# A nanobody against a DUF4143 protein, side chain by side chain

A tyrosine sits on a loop of our target, a DUF4143 domain-containing protein from a Clostridiales bacterium. The starting nanobody surrounds it with side chains from its framework and CDR3, while the rest of the site spreads across neighboring helices, strands and loops.

Target sequence: MKKNKTNIYVIRNTINKNLVRKGYSMQASYFQTDNGYIDYVYTDLEKDELVFVVIAENYSKDFSKGINPLFKCFERNVFSVARWYITTRVRKKTRWRIDFIEAYIKGGKIFVKTKNNAFNSSKIDLEEAV

Starting nanobody: QVQLQESGGGLVQPGGSLRLSCAASGTDFKRLFMGWYRQAPGKERELVASILRNGDSGYAESVEGRFTISRDNVKNTLYLQMNSLKPEDTAMYYCRDMVTGSWGQGTQVTVSS

In silico complex, binder last:
């Protein structure tokens, strides 16, 4: 099996294309600190909102097996990175949220489950082929 | 490009311990976000533990309290200390650079009487 491109790379690119098609404007990719990283930062132009996206590969290919450990164990770390981005890169007060996207590849298709606004708020779980 | 090589696997009795190592080269190891995965026969690869640059770590529920991930940024080495091993821990274990998705070759752990 070729090792030059991994599933997570394909997943990230596909998710970005989908979000751009939905009207999100990319502000940064792979923004990181010592405390963690965020895969993508977008502006949702319709809502005038910053969206911090964290992507994890689901190797079980089954969304019913509970929360991916990366989301569960590192929520505080992701929050810290997002706040650092806001403090250092954002010039005006702006609404923002963190979205967690879990994904896998099966049969040449990418399946995603999104947890919008993942801190202390409603959870919207979406499964779709992309 | 990062190169990863696991070692330390083997045959061990239930209740025993093993320490896996993953040597990293071709990159600035201290800046990597690293993880251990495993794959049992006939099953999908699953995340076992991960560690951030600052040392913060997370574990799959099935191994929490028994396994410990750690890193040595001087030796460019990732570790997995596995205690109280069970037959269901039998798998090929892989280290991974979590950002680029690069994999090591794997090391076999077999827990059997």
């Amino acid at each position: 099996m070729k090792k030059n491109k991994t599933n997570i790379y394909v997943i990230r690119n596909t998710i970005n294309k989908n979000l751009v098609r939905k009207g999100y404007s990319m502000q940064a990719s792979y923004f990181q600190t010592d405390n963690g990283y965020i895969d993508y930062v977008y502006t949702d132009l319709e809502k005038d909102e910053l969206v911090f996206v964290v992507i994890a590969e689901n190797y079980s290919k089954d969304f019913s097996k509970g929360i991916n450990p990366l989301f569960k164990c590192f929520e505080r770390n992701v929050f810290s990175v997002a706040r650092w981005y806001i403090t250092t890169r954002v010039r005006k007060k702006t609404r923002w949220r963190i979205d967690f996207i879990e994904a896998y590849i099966k049969g040449g298709k990418i399946f995603v489950k999104t947890k919008n606004n993942a801190f202390n708020s409603s959870k919207i779980d979406l499964e779709e082929a992309v | 490009q990062v190169q990863l090589q696991e070692s330390g696997g083997g045959l061990v009795q239930p209740g025993g311990s093993l320490r896996l190592s993953c040597a990293a080269s071709g990159t600035d190891f201290k800046r990597l976000f690293m993880g251990w995965y495993r794959q049992a026969p006939g099953k999908e690869r699953e995340l076992v533990a991960s560690i951030l640059r600052n040392g913060d770590s997370g574990y799959a529920e099935s191994v929490e309290g028994r396994f410990t991930i750690s890193r040595d940024n001087v030796k460019n080495t990732l570790y997995l200390q596995m205690n109280s091993l069970k037959p269901e821990d039998t798998a090929m274990y892989y280290c991974r650079d979590m950002v680029t998705g690069s994999w090591g070759q794997g090391t076999q752990v077999t827990v059997s009487s």

Every complex here is a model, and every binding outcome is a prediction drawn from those models. Residues are numbered sequentially along each chain, without an antibody numbering scheme. Each candidate is built on the best design so far, the template, and replaces it only by doing better.

## CDR2, CDR3 and the target's helices

S57G removes the side chain of CDR2's Ser57, which grazes the target's Phe74. The candidate is predicted to bind far worse, and the model cannot place it reliably. Glycine may loosen the loop in this setting, but so faint a contact explains little.

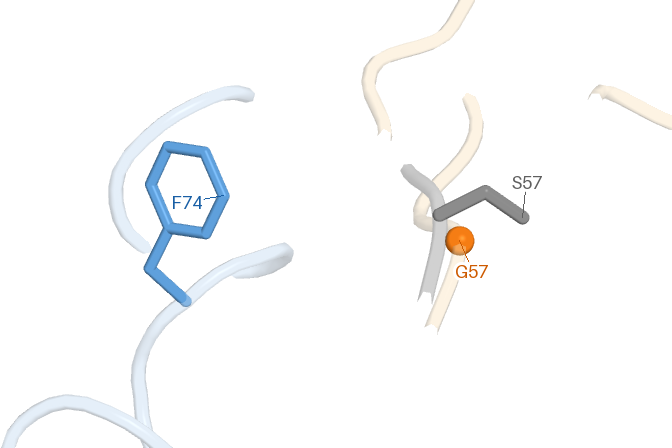
S57G beside the target's Phe74, with the old side chain in gray, the new one in orange and target residues in blue. Dashes in these pictures mark polar contacts in a single prediction; the description keeps to bonds found in a majority of the models.

R31S/R96K/T100V spans CDR1 and CDR3. The nanobody's Arg31 and Thr100 brush the target's Gln32 and Ile8, respectively, while Arg96 forms a salt bridge with the target's Glu57 and a hydrogen bond with Tyr59, the loop tyrosine. Predicted binding is greatly reduced. No clear binding mode emerges, and the blame cannot be divided.

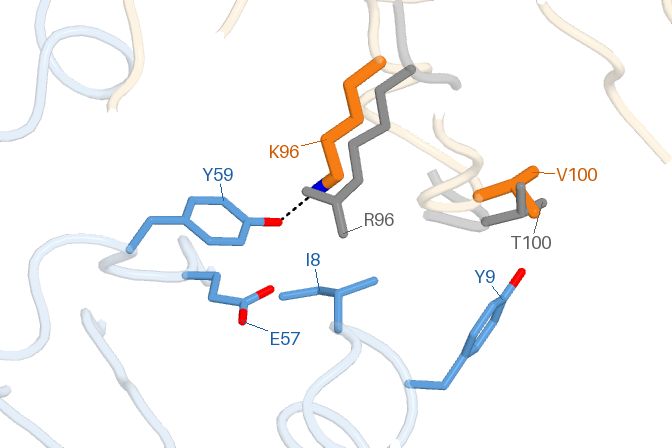
R96K and T100V with the target's Ile8, Tyr9, Glu57 and Tyr59.

In S50L/S57N/G58K, all the old CDR2 residues lightly touch the target's Phe74, with Ser50 also near Leu70 and Gly58 near Cys73. This candidate scores far below the template and has no dependable placement. Every substitution adds bulk, which may crowd the helix.

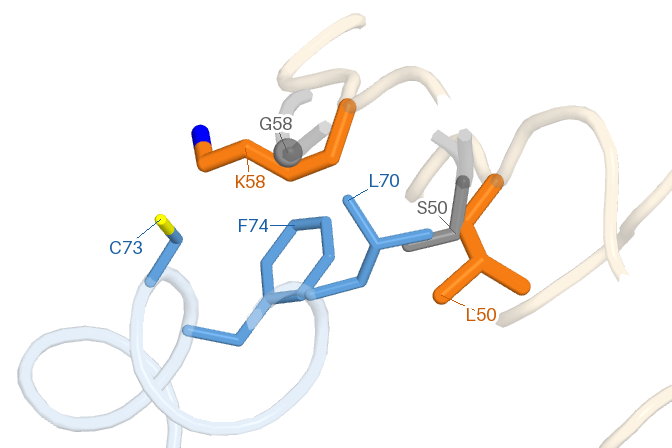
S50L and G58K facing the target's Leu70, Cys73 and Phe74.

L52Y/R53P/G58F changes Gly58 along with two better-connected CDR2 residues. Leu52 rests against the target's Phe74 and Asn77, and Arg53 pairs with Asp34 and hydrogen-bonds to the Thr33 backbone. The predicted effect is strongly negative, leaving the complex uncertain. Either the new rings or proline's backbone constraint could be responsible.

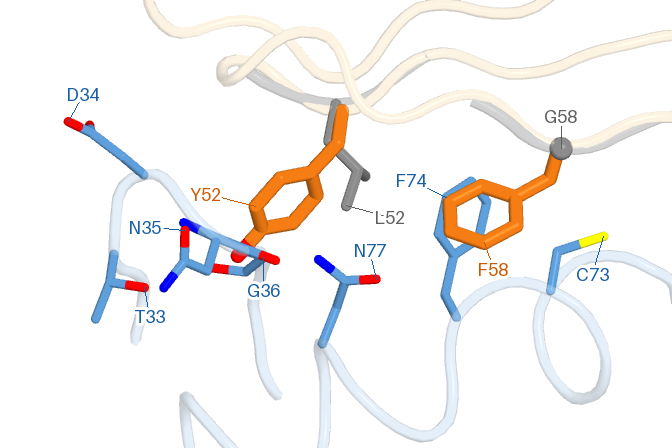
L52Y and G58F, overlaid on the template's pose, near the target's Asp34, Cys73, Phe74 and Asn77.

D56Y/S57Y/G101L replaces Asp56, which hydrogen-bonds to the target's Asn77, as well as Ser57 beside Phe74 and CDR3's Gly101, which skims Thr6 and Ile8. It is predicted to bind much more weakly. Without a trustworthy complex, we cannot tell which larger side chain matters.

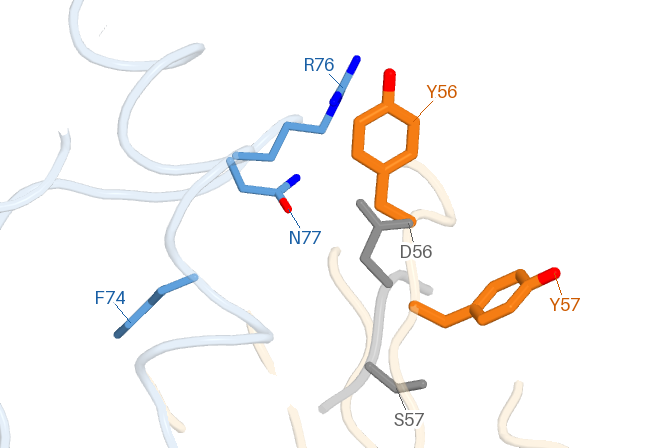
D56Y and S57Y with the target's Phe74, Arg76 and Asn77.

D56S/G58L/R96M alters the nanobody's links to the target's Asn77, Glu57 and Tyr59, plus the glycine beside Cys73 and Phe74. Predicted binding falls sharply, and the docking is unresolved. Lost polar contacts and extra bulk at position 58 are confounded here.

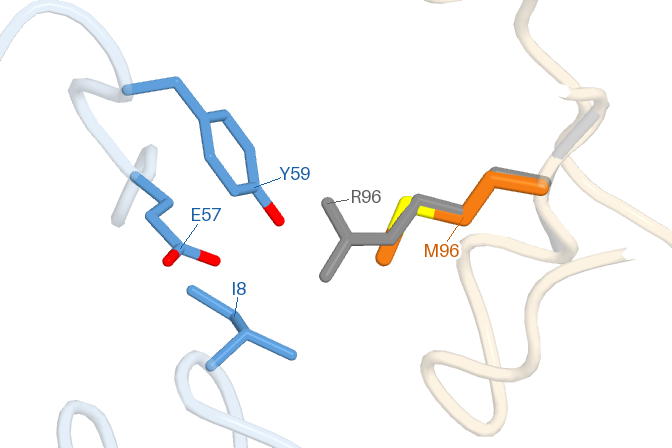
R96M, overlaid on the template's pose, with the target's Ile8, Glu57 and Tyr59.

## The strands and the helical face beside them

F33S takes away the CDR1 ring that lies against the target's Gly36 and Tyr37. The candidate is predicted to bind worse, with no settled orientation. Glycine leaves a strand's backbone exposed for a flat ring to cover, and serine is probably too small for that job.

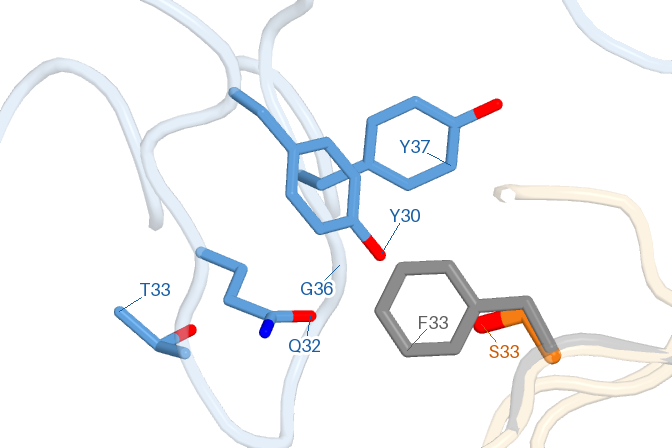
F33S, overlaid on the template's pose, with the target's Tyr30, Gln32, Gly36 and Tyr37.

R53S/G58L/M98R changes Arg53, the partner of the target's Asp34; Gly58, next to Cys73 and Phe74; and CDR3's Met98, which leans on Leu70. It scores well below the template and finds no convincing fit. A charge against leucine is a plausible liability, though it is not tested alone.

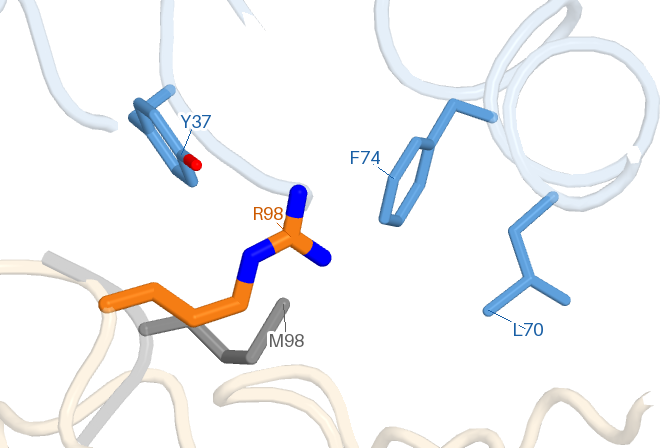
M98R among the target's Tyr37, Leu70 and Phe74.

S50I enlarges a CDR2 serine that only just reaches the target's Leu70 and Phe74. The predicted effect is negative, and the arrangement becomes uncertain. Those hydrophobic neighbors might seem to welcome isoleucine, but there may be no room for it.

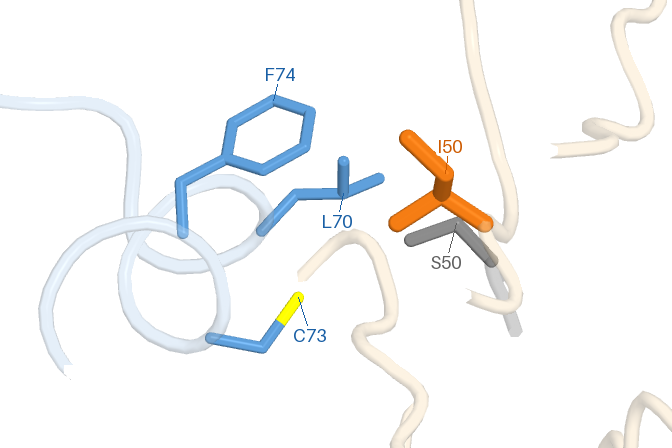
S50I against the target's Leu70, Cys73 and Phe74.

T100I swaps out the CDR3 threonine that brushes the target's Ile8. This candidate is predicted to bind far more weakly and cannot be positioned with confidence. Along with the valine candidate, it suggests that this position prefers a small hydroxyl-bearing residue.

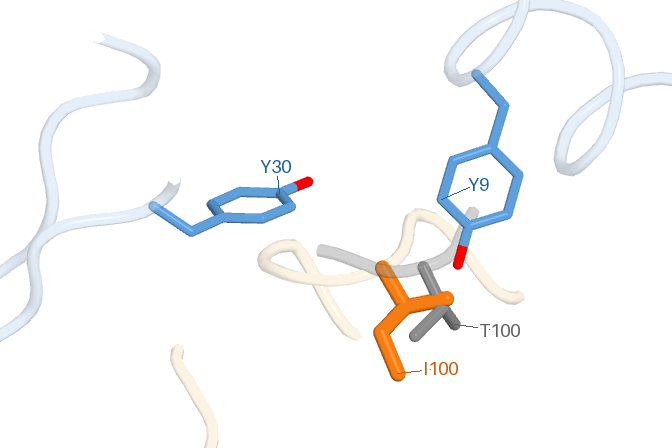
T100I near the target's Tyr9 and Tyr30.

S50D returns to the serine beside the target's Leu70 and Phe74. Predicted binding is heavily reduced, again without a reliable complex. Burying a carboxylate there would probably be costly, and aspartate, like leucine and isoleucine, is larger than serine.

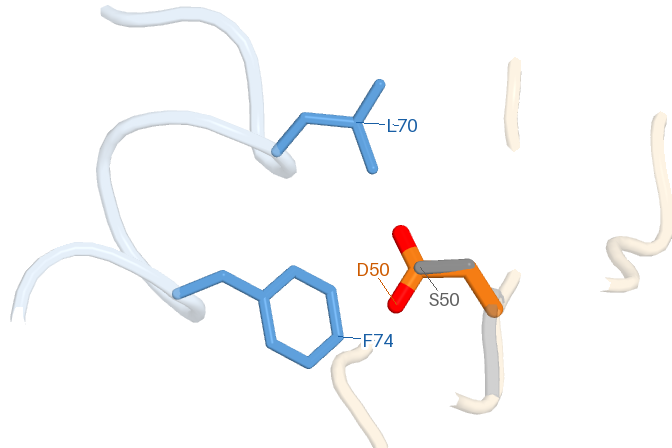
S50D, overlaid on the template's pose, beside the target's Leu70 and Phe74.

F33W/R96K/V99E changes Phe33 over the target's Gly36 and Tyr37, Arg96 by Glu57 and Tyr59, and Val99. That CDR3 valine nestles against the target's Tyr30 and Tyr37 while its backbone hydrogen-bonds to Arg12. The candidate scores far below the template, which is still the starting design. Its placement is unclear, and glutamate among aromatic rings is only one possible cause.

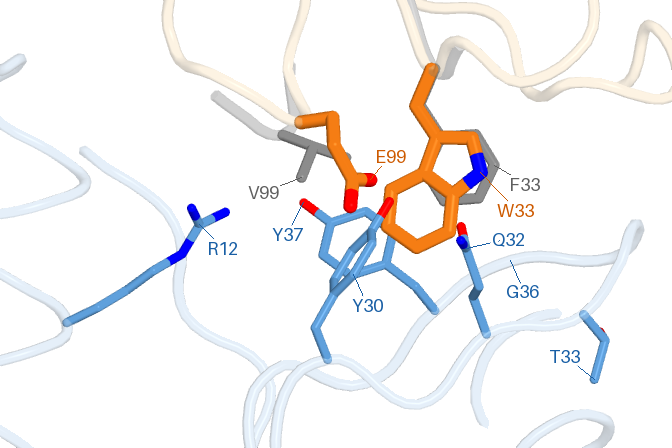
F33W and V99E, overlaid on the template's pose, with the target's Arg12, Tyr30, Gly36 and Tyr37.

## The loops around the rim

S57G/R96S/S102I combines changes at Ser57, which grazes the target's Phe74; Arg96, bonded to Glu57 and Tyr59; and CDR3's Ser102, which has no consistent partner. It is predicted to bind far better and becomes the template.

The Gly57 backbone now hydrogen-bonds to the target's Arg76, Ile102 rests on Lys5, and Ser96 makes no lasting contact. In the framework, Glu44 gains a salt bridge to the target's Lys61 and Arg45 a backbone hydrogen bond to Ser60. The nanobody's Ser50 meets Pro69, while Leu47 leaves Leu70 and Val99 leaves Tyr30.

These scattered changes suggest that the whole nanobody settles differently, perhaps because the long arginine is gone. S57G fares badly alone, so its effect depends on its company, and no single substitution can take the credit.

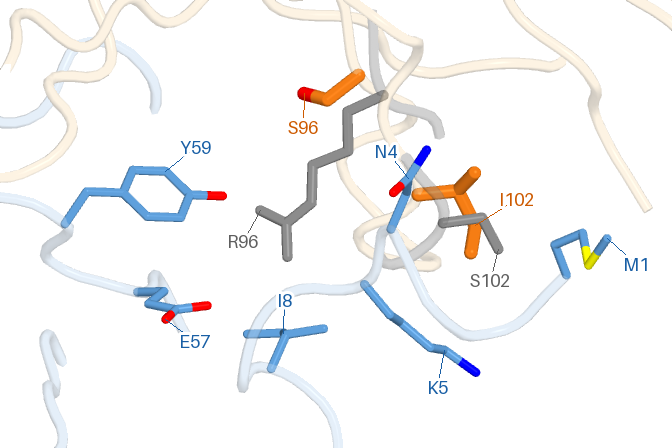
R96S and S102I with the target's Asn4, Lys5, Glu57 and Tyr59.

D56W replaces an aspartate that, in the new template, forms a salt bridge with the target's Arg76 and a hydrogen bond with Asn77. Predicted binding is essentially unchanged, so Asp56 stays. Tryptophan spreads over the target's Cys73, Arg76 and Asn77, while the nanobody's Ser50 loses touch with Pro69. Broader packing apparently just offsets the lost interactions.

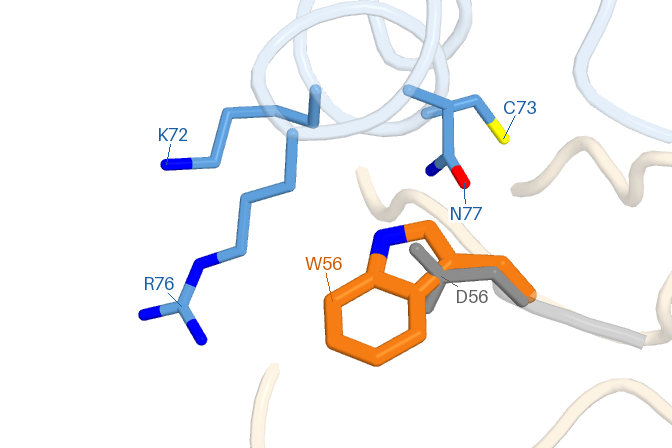
D56W with the target's Lys72, Cys73, Arg76 and Asn77.

R53N shortens the CDR2 arginine that now hydrogen-bonds to the target's Gln32, lies along Thr33 and pairs with Asp34. The candidate is predicted to bind more tightly and takes over as the template. Asn53 simply sits against Asp34, and the neighboring Asn54 loses its backbone hydrogen bond to that residue. Meanwhile, the nanobody's Arg31 gains a backbone hydrogen bond to Gln32, and Val99 regains the target's Tyr30. An exposed salt bridge can be worth little, and the shorter side chain may let the other loops move closer.

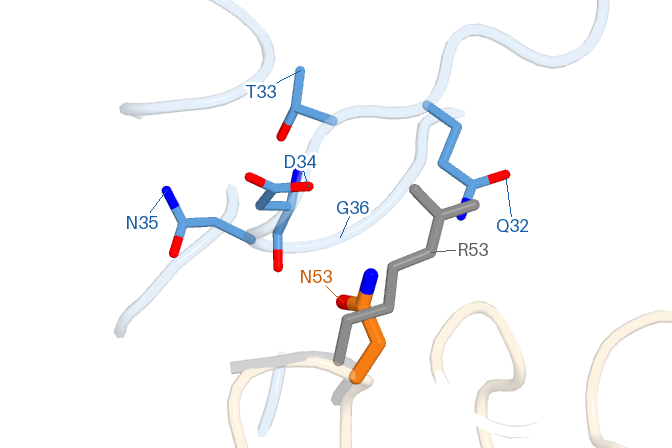
R53N with the target's Gln32, Thr33, Asp34 and Asn35.

T100S trims a methyl group from Thr100, now in light contact with the target's Lys5, Ile8 and Tyr9. It scores about level with the template, and threonine is kept. Serine makes the same faint contacts, so the methyl seems dispensable as long as the residue stays small and polar.

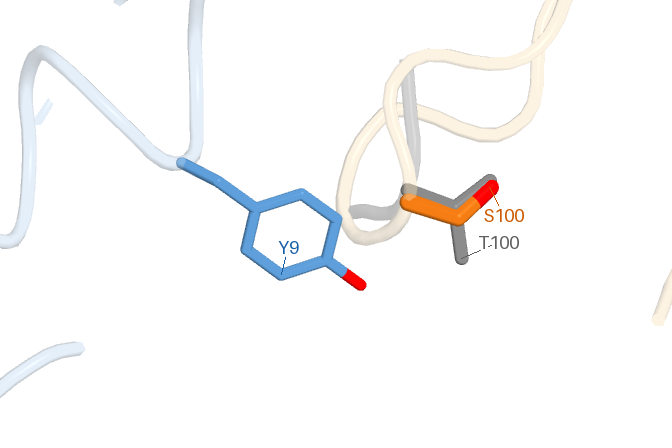
T100S beside the target's Tyr9.

## What this target wants

The best design carries R53N/S57G/R96S/S102I. It is predicted to bind far better than the starting nanobody, although its modeled interface is only moderately confident.

Final sequence: QVQLQESGGGLVQPGGSLRLSCAASGTDFKRLFMGWYRQAPGKERELVASILNNGDGGYAESVEGRFTISRDNVKNTLYLQMNSLKPEDTAMYYCSDMVTGIWGQGTQVTVSS

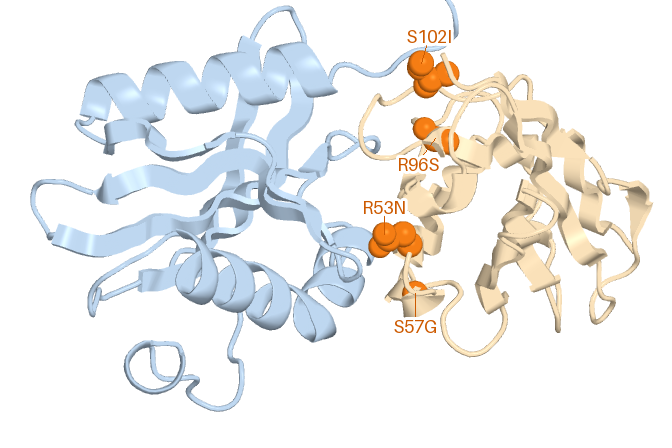
The final complex, with the target in pale blue, the nanobody in pale orange and the substituted side chains as orange spheres.

The predictions favor hydrophobic cover for the target's strands and helical face. The nanobody's aromatic Phe33 lies over Gln32, Gly36 and Tyr37, and Val99 meets the target's Tyr30 and Tyr37. Leu52 covers the target's Cys73 and Phe74, Met98 its Leu70, and Leu47 its Pro69. The framework's Tyr37 and Arg45 hold the target's Tyr59.

Polar contacts line the edges. The nanobody's Asp56 and Gly57 engage Arg76, Asn54 bonds to Asn35 and Asn77, and Glu64 pairs with Lys72. The backbones of Gly101 and Trp103 meet the target's Thr6 and Asn4.

On the nanobody, the models favor small hydroxyl-bearing residues at 50 and 100, asparagine over arginine at 53, and either aspartate or tryptophan at 56. Gly57, Ser96 and Ile102 are supported only as a set. Avoid shrinking Phe33 to serine, adding bulk or charge at 50, and placing a larger hydrophobe at 100. Enlarging Gly58 and putting charges at 98 or 99 also look risky, though those changes appear only in combinations.